# Variants of a helical minibinder against UPF0223 protein RBAM_014500

A lone arginine supplies the only basic side chain in this site on UPF0223 protein RBAM_014500. The rest, spread over helices and loops, mixes acidic and neutral polar residues with hydrophobic ones. An 84-residue minibinder was varied against this target, with each variant built on and compared with the incumbent, the best design so far. All structures and binding effects were predicted by computation, and none was measured.

Target sequence: MEYQYPMNEDWTTEEAVDVIAFFQQVENAYEKGADRDRLLNAYRRFKEIVPGKAEEKKICSQFEADSTYSPYRTVKQAKQSDQAIIKM

Starting binder sequence: SPIEEIIRRARERAERIARLDVSDDELYARQGSALEAAKDEARDYVRSSGVPGDPDEITREVYERLVPIFAKVLEDALEARRRQ

Predicted complex (target, then binder):
């Protein structure tokens, strides 16, 4: 399954890498499983870059439409789980 | 193609940087510089080569291919460092 990650021209190079790293953790969660702490750390960094809820929803909805994986459900499960590995 | 070679060389450089015995902060800094250098190389090639299409759009598409590559190399390197 091929798709592109959401991009924003206003992000610095470091910010773009960190946003994509978050979406890669979401992919891991649906595929092999994602380390809970790495996933939540990547999400925390993503929120620093994209602090507004409306923009977060837009970017995450675009990713979900393209990939079929839900960043929202993945983060919610990671926050609620006591498991070291999040598998969706 | 020259674009594919730029991307291949950029990946190899990212992997070499990941093996350096440097701090995590220095790893981040060197990866960012390498990614920017690869983007600049692609832009220069596109401007000079007469490839069909909009040069800015082609450069942006190359950049969008490079970012996930660098993100993966960086994350794998940081994970490996945690295990030491």
């Amino acid at each position: 399954m091929e798709y592109q990650y959401p991009m924003n021209e206003d992000w610095t190079t470091e910010e773009a890498v960190d946003v994509i790293a978050f979406f890669q953790q979401v992919e891991n969660a649906y595929e092999k499983g994602a380390d809970r702490d790495r996933l939540l750390n990547a999400y925390r960094r993503f929120k620093e870059i994209v602090p507004g809820k409306a923009e977060e929803k837009k970017i995450c909805s675009q990713f979900e439409a393209d990939s079929t994986y839900s960043p929202y459900r993945t983060v919610k499960q990671a926050k609620q789980s006591d498991q070291a590995i999040i598998k969706m | 193609s020259p674009i594919e070679e730029i991307i291949r060389r950029a990946r190899e450089r990212a992997e070499r940087i990941a093996r350096l015995d440097v701090s995590d902060d220095e790893l981040y800094a060197r990866q960012g510089s390498a990614l920017e250098a690869a983007k600049d190389e692609a832009r220069d090639y596109v401007r000079s080569s007469g490839v069909p299409g909009d040069p800015d759009e082609i450069t942006r598409e190359v950049y969008e291919r490079l970012v996930p590559i660098f993100a993966k190399v960086l994350e794998d390197a940081l994970e490996a460092r945690r295990r030491q």

## 1. Tyr28 to Phe

Binder Tyr28, in helix 2, lost its hydroxyl by mutation to Phe. Its original contacts were unknown because the starting design could not be placed reliably on the target. The variant ranked lower and was dropped. Its placement was also uncertain, leaving no contacts to explain the result.

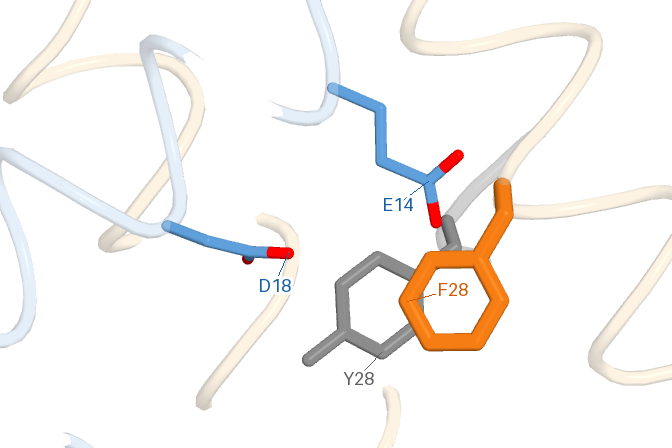
Binder Tyr28 to Phe, with the old side chain gray, the new one orange, and target Glu14 and Asp18 blue. Each close-up shows one of several predicted models, with close polar atoms joined by dashes; the text follows the consensus of the predictions, so the two can differ.

## 2. Val67 to Tyr

In binder helix 3, Val67, likewise without assignable contacts, became the much larger Tyr. Predicted affinity fell, and the starting design remained the incumbent. No trustworthy complex emerged, so the structural cause stayed open.

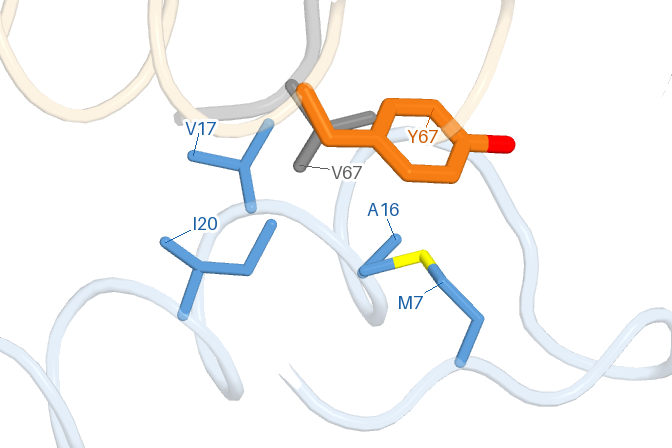
Binder Val67 to Tyr, with target Met7, Ala16, Val17 and Ile20.

## 3. Lys72 to Arg

The mutation of binder Lys72 to Arg kept a positive charge at a helix 3 position whose partners were unresolved. Predicted affinity rose sharply, and the variant became the incumbent. The binder now had a well-defined placement, with Arg72 lying against target Gln24. Arginine's longer reach and flat guanidinium group may have suited this polar surface better than lysine's amine.

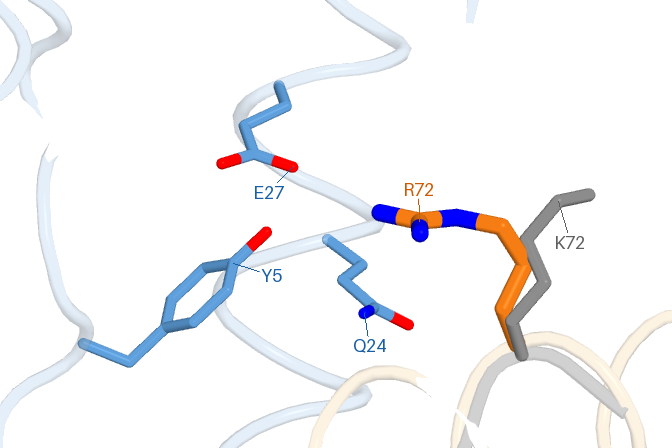
Binder Lys72 to Arg, with target Tyr5, Gln24 and Glu27.

## 4. Tyr28 to Met

Binder Tyr28, which grazed target Asp18 in the incumbent, was changed to Met. This variant underperformed in silico and was set aside. Met28 held no lasting contact with the target. Since Phe had also ranked lower, a polar group may have been useful beside this acidic part of the site.

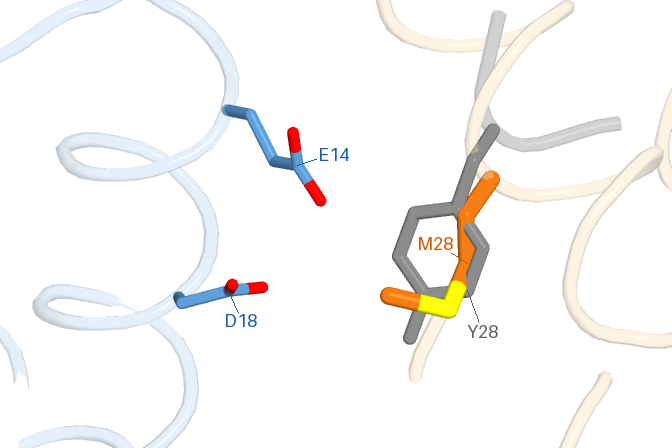
Binder Tyr28 to Met, with target Glu14 and Asp18.

## 5. Arg82 to Ala

Near the end of helix 3, binder Arg82 sat close to another positive charge, target Arg38. With Ala in its place, the design was predicted to bind better, and the mutation was carried forward. Ala82 only brushed Arg38, while binder Tyr28 gained a hydrogen bond to target Asp18. Relief of charge repulsion was the likeliest explanation, as alanine offered little contact of its own.

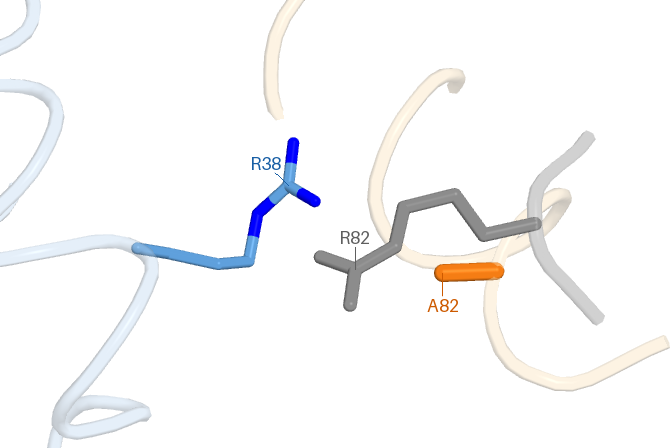
Binder Arg82 to Ala, with target Arg38.

## 6. Pro68 to Met and Glu75 to Trp

Two mutations in binder helix 3 came together, Pro68 to Met and Glu75 to Trp. Pro68 had rested against target Tyr5 and Ile20, its backbone hydrogen-bonded to Gln24. Glu75 had formed a hydrogen bond with target Gln25 and a salt bridge with Arg38. The pair ranked far lower, and neither was kept.

Met68 met target Tyr5 and Met7, and Trp75 covered target Val17, Ile20, Ala21 and Gln24. The binder shifted, so that its Tyr28 lost the bond to target Asp18 and its Glu36 left target Thr13. Target Glu9 gained contacts with binder Lys39 and Tyr63 but also faced the like charge of binder Glu64. The added bulk may have forced a poorer fit, though neither mutation could be blamed alone.

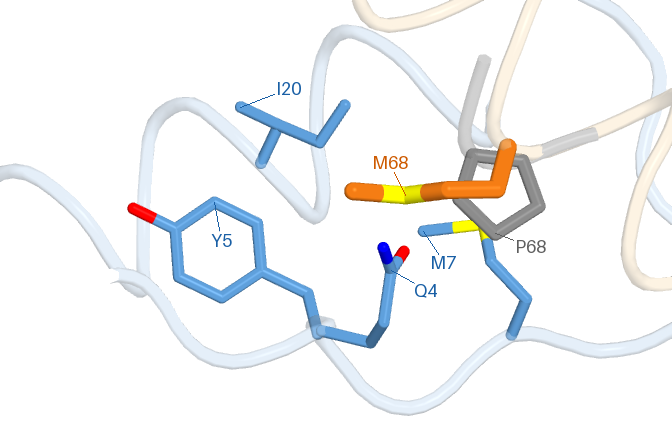
Binder Pro68 to Met, with the old binder overlaid on the new pose and target Gln4, Tyr5, Met7 and Ile20 drawn.

## 7. Glu36 to Val

Binder Glu36, in helix 2, lay against target Thr13 and hydrogen-bonded to it. When it became Val, predicted affinity was much lower, so Glu stayed. Val36 still touched Thr13, but its side chain could not accept a hydrogen bond, and binder Tyr63 also lost its bond to that threonine. Nonpolar contact apparently could not replace these polar interactions.

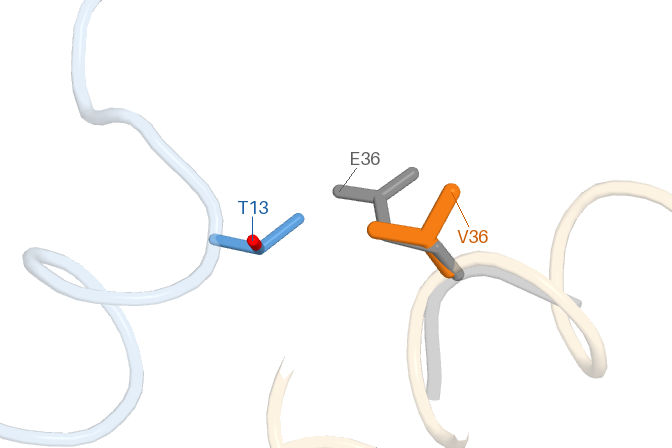
Binder Glu36 to Val, with target Thr13.

## 8. Glu64 to Tyr and Glu75 to Gln

Glu64 to Tyr and Glu75 to Gln removed two negative charges from binder helix 3. Glu64 had leaned on target Met7, while Glu75 had bonded to target Gln25 and paired with Arg38. The variant outperformed the incumbent in silico and replaced it.

Tyr64 stayed against Met7, Gln75 traded the old polar links for contact with target Ala21, and binder Arg60 gained a salt bridge to target Glu9. An aromatic ring plausibly suited methionine better than a carboxylate did, and less negative charge may have helped against an acidic site. The two contributions could not be separated.

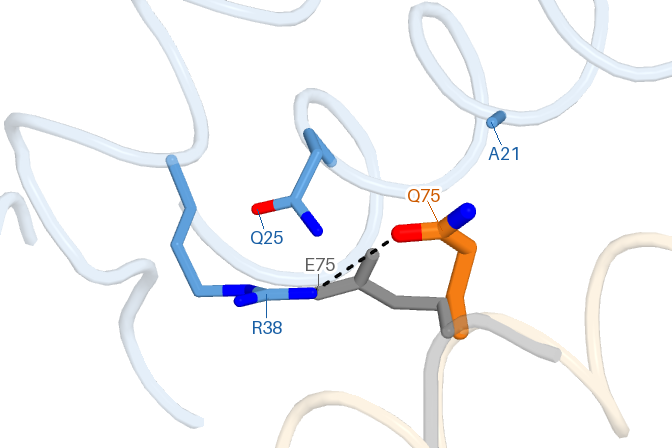
Binder Glu75 to Gln, with target Ala21, Gln25 and Arg38.

## 9. Arg72 to Leu

Leu replaced binder Arg72, which by now made a salt bridge to target Glu27 and a hydrogen bond to Asn28, and held Gln24 through both packing and a backbone hydrogen bond. Predicted affinity fell steeply, and the incumbent stood. Leu72 retained only a glancing contact with Gln24. It was probably too short and too nonpolar for this end of the target helix.

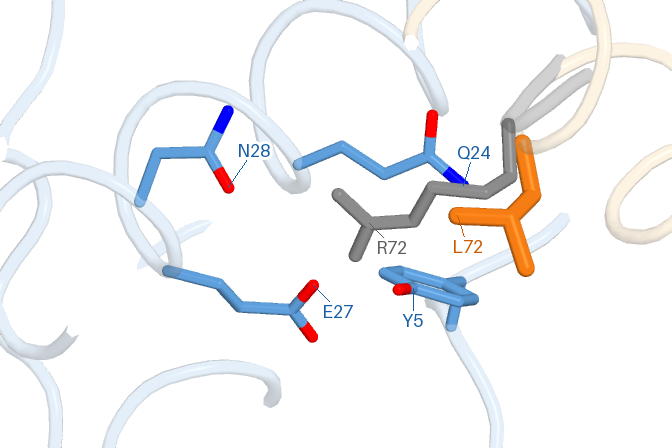
Binder Arg72 to Leu, with target Tyr5, Gln24, Glu27 and Asn28.

## 10. Arg60 to Leu

Binder Arg60, early in helix 3, lay along target Glu9 and formed a salt bridge with it. Mutation to Leu left predicted affinity essentially unchanged and was not adopted. Leu60 preserved the packing without the charge pair, suggesting that this bridge added little net benefit, as is common when water competes for the charges.

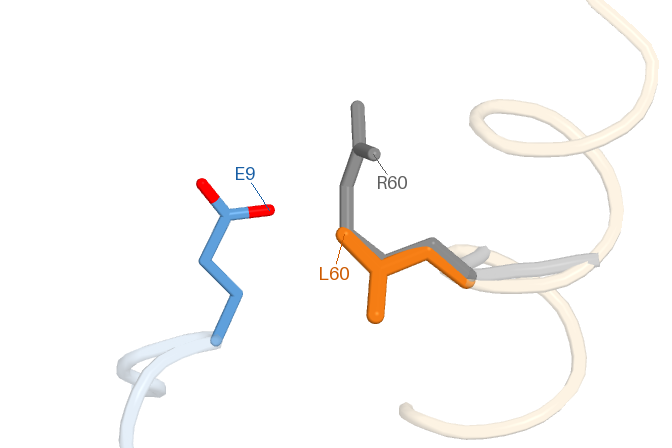
Binder Arg60 to Leu, with target Glu9.

## 11. Tyr28 to His

Binder Tyr28, only lightly in contact with target Asp18 in this incumbent, became His. The two designs ranked about level, and Tyr was retained. His28 skimmed target Glu14 and Asp18, and binder Ala71 picked up contact with target Ala21. Histidine shares tyrosine's combination of a ring and a hydrogen-bond donor, which may explain why it was tolerated when Phe and Met, on earlier incumbents, were not.

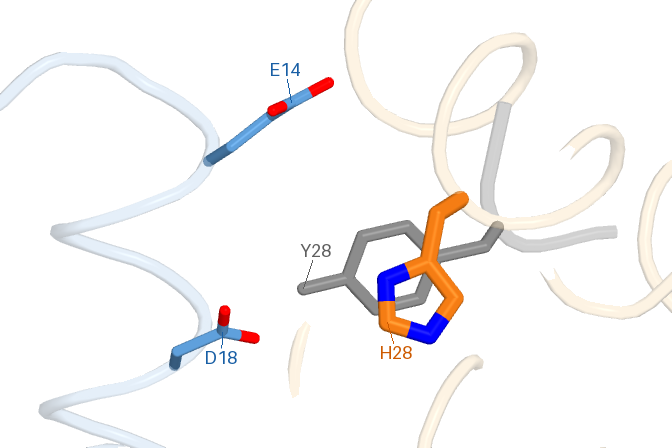
Binder Tyr28 to His, with target Glu14 and Asp18.

## 12. Arg72 to Trp

Trp was substituted for binder Arg72, the partner of target Gln24, Glu27 and Asn28. The variant was predicted to bind far worse and was discarded. Trp72 kept both the packing and the backbone hydrogen bond with Gln24 but lost the links to Glu27 and Asn28. A large, flat side chain therefore seemed insufficient without arginine's charged tip.

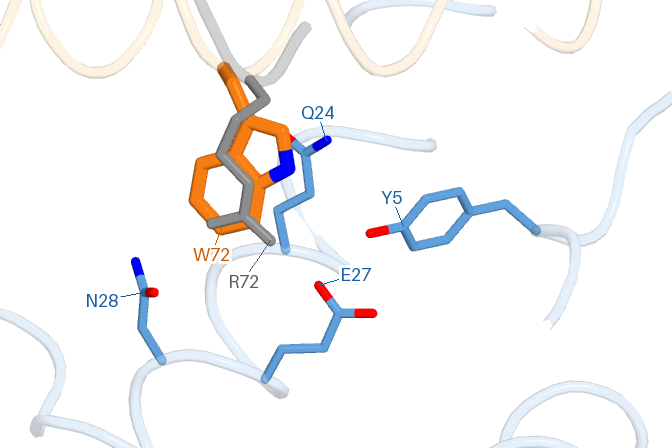
Binder Arg72 to Trp, with target Tyr5, Gln24, Glu27 and Asn28.

## 13. Ala71 to Gln

Binder Ala71, whose methyl group sat against target Ile20 from helix 3, was lengthened to Gln. Predicted affinity dropped heavily, and Ala was kept. The variant could no longer be positioned with confidence, so its contacts were unknown. The incumbent's structure suggested that a long polar side chain would find too little room against this hydrophobic surface.

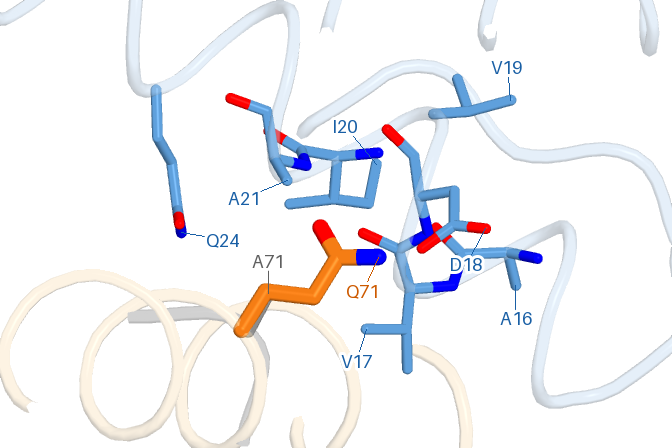
Binder Ala71 to Gln, with the variant overlaid on the earlier pose near target Ala16, Val17, Ile20, Ala21 and Gln24.

## 14. Arg72 to Asn

Binder Arg72, spanning target Gln24, Glu27 and Asn28, was exchanged for the short, neutral Asn. This variant ranked far below the incumbent, which stayed in place. Only the backbone hydrogen bond to Gln24 survived. Together with Lys, Leu and Trp, the result implied that charge, bulk or polarity alone could not match arginine's reach and hydrogen-bonding geometry.

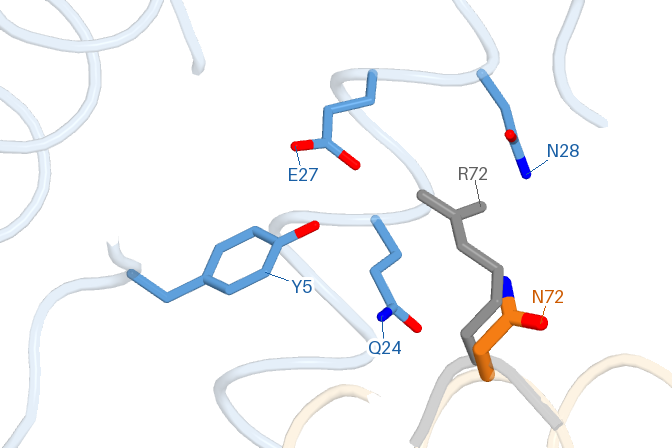
Binder Arg72 to Asn, with target Tyr5, Gln24, Glu27 and Asn28.

## 15. Leu78 to Asp

Late in helix 3, binder Leu78 made marginal contact with target Arg38 and was mutated to Asp. Predicted affinity was lower, and the mutation was dropped. Asp78 did form a salt bridge with Arg38, but target Thr13 lost its hydrogen bonds to binder Glu36 and Tyr63, along with the packing from Glu36. The new charge pair may have come at the expense of more useful contacts elsewhere.

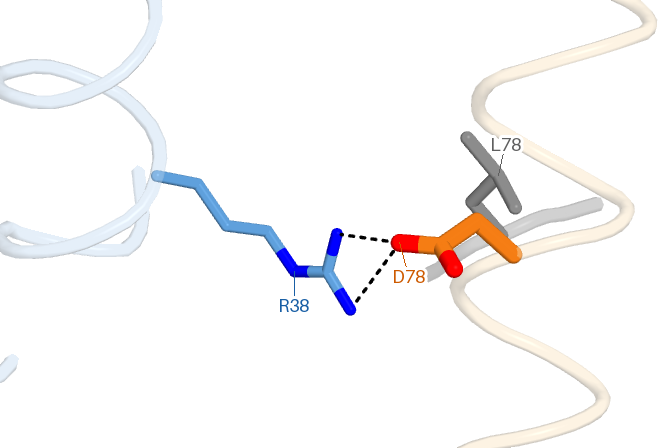
Binder Leu78 to Asp, with target Arg38.

## 16. Gly32 to Ile

Binder Gly32, in helix 2, scarcely reached target Thr13. Its mutation to Ile ranked far higher and gave a new incumbent. Ile32 nestled against target Thr13, Glu14 and Val17. Binder Tyr28 also settled onto target Asp18 and binder Glu79 hydrogen-bonded to target Gln25, although binder Tyr63 lost its bond to Thr13. The branched hydrophobic side chain probably filled a gap, and replacing glycine may also have steadied the helix.

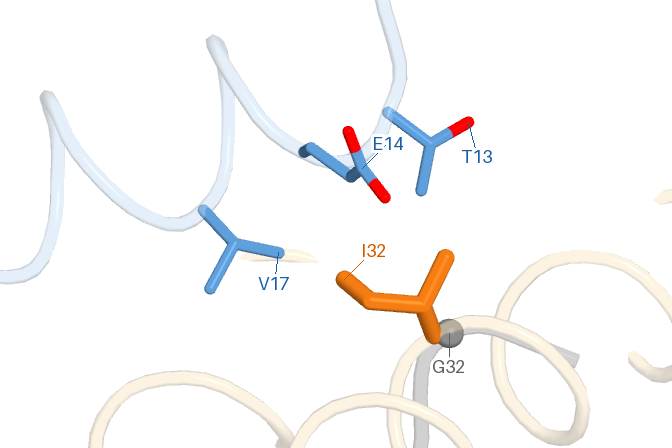
Binder Gly32 to Ile, with target Thr13, Glu14 and Val17.

## 17. Tyr63 to Gln

Gln took the place of binder Tyr63, a helix 3 residue in loose contact with target Thr12, Thr13 and Ala16. The variant underperformed in silico and was not retained. Gln63 still grazed Thr13 and Ala16, and binder Lys39 gained a hydrogen bond to Thr13, but binder Pro68 lost contact with target Met7. The ring may have supported nearby packing, though its own faint contacts explained little.

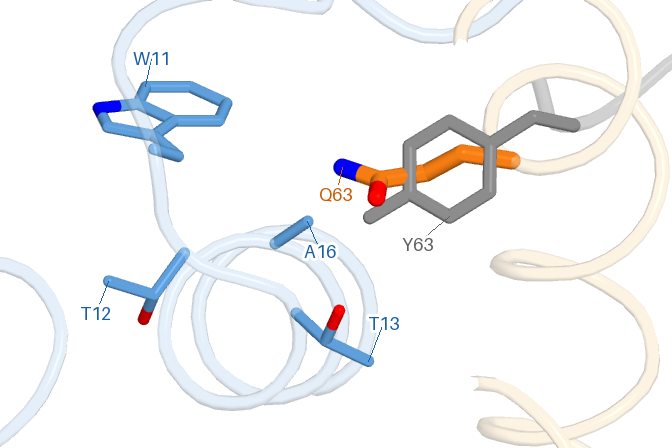
Binder Tyr63 to Gln, with target Trp11, Thr12, Thr13 and Ala16.

## 18. Pro68 to Val and Leu74 to Ala

Binder helix 3 received both Pro68 to Val and Leu74 to Ala. Pro68 had fitted against target Tyr5, Met7 and Ile20, with its backbone bonded to Gln24, while Leu74 had just reached target Val17. The variant was predicted to bind worse, and both mutations were left out.

Val68 touched only Tyr5, and Ala74 had no persistent partner. Binder Tyr28 moved from target Asp18 to Val17, and binder Ile32 lost target Thr13. New hydrogen bonds from binder Lys39 to Thr13 and from binder Tyr64 to the backbone of target Tyr5 apparently did not compensate. Poorer packing at position 68 was a plausible cause, but neither mutation was tested alone.

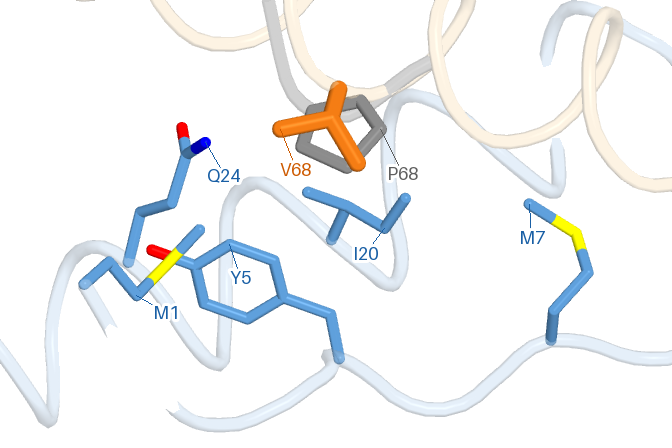
Binder Pro68 to Val, with target Met1, Tyr5, Met7, Ile20 and Gln24.

## The best design and what the predictions favored

Variant 16 was the best overall and ranked far higher than the start, with a confidently predicted interface. It carried Gly32 to Ile, Glu64 to Tyr, Lys72 to Arg, Glu75 to Gln and Arg82 to Ala.

Final binder sequence: SPIEEIIRRARERAERIARLDVSDDELYARQISALEAAKDEARDYVRSSGVPGDPDEITREVYYRLVPIFARVLQDALEARARQ

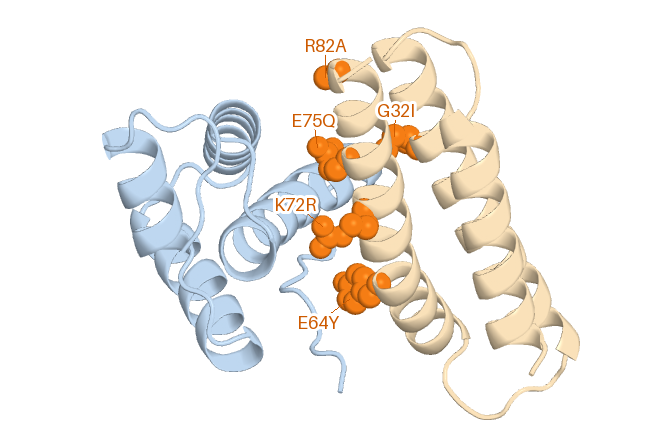
The final complex, with the target pale blue, the binder pale orange and side chains that differ from the start as orange spheres.

The predictions favored compact nonpolar residues where binder helix 3 met target Tyr5, Met7, Ala16, Val17 and Ile20. Binder Val67, Pro68 and Ala71 filled that role, flanked by Tyr64 on target Met7 and Gln75 on target Ala21, although positions 64, 68 and 75 were only varied in pairs. At binder position 72, arginine was strongly preferred for engaging target Gln24, Glu27 and Asn28.

On binder helix 2, the favored side chains were hydrophobic Ile32 against target Thr13, Glu14 and Val17, a hydrogen-bond acceptor at position 36 for Thr13, and a polar ring at position 28 beside target Asp18. In helix 3, binder position 63 preferred Tyr to Gln, whereas position 60 tolerated losing its charge.

The predictions argued against enlarging binder positions 67 and 71, leaving position 32 without a side chain, or placing a positive charge at position 82 near target Arg38. Pairing an acid with that arginine was no guarantee of higher predicted affinity, and the best design met it without a salt bridge while keeping its hold on target Thr13.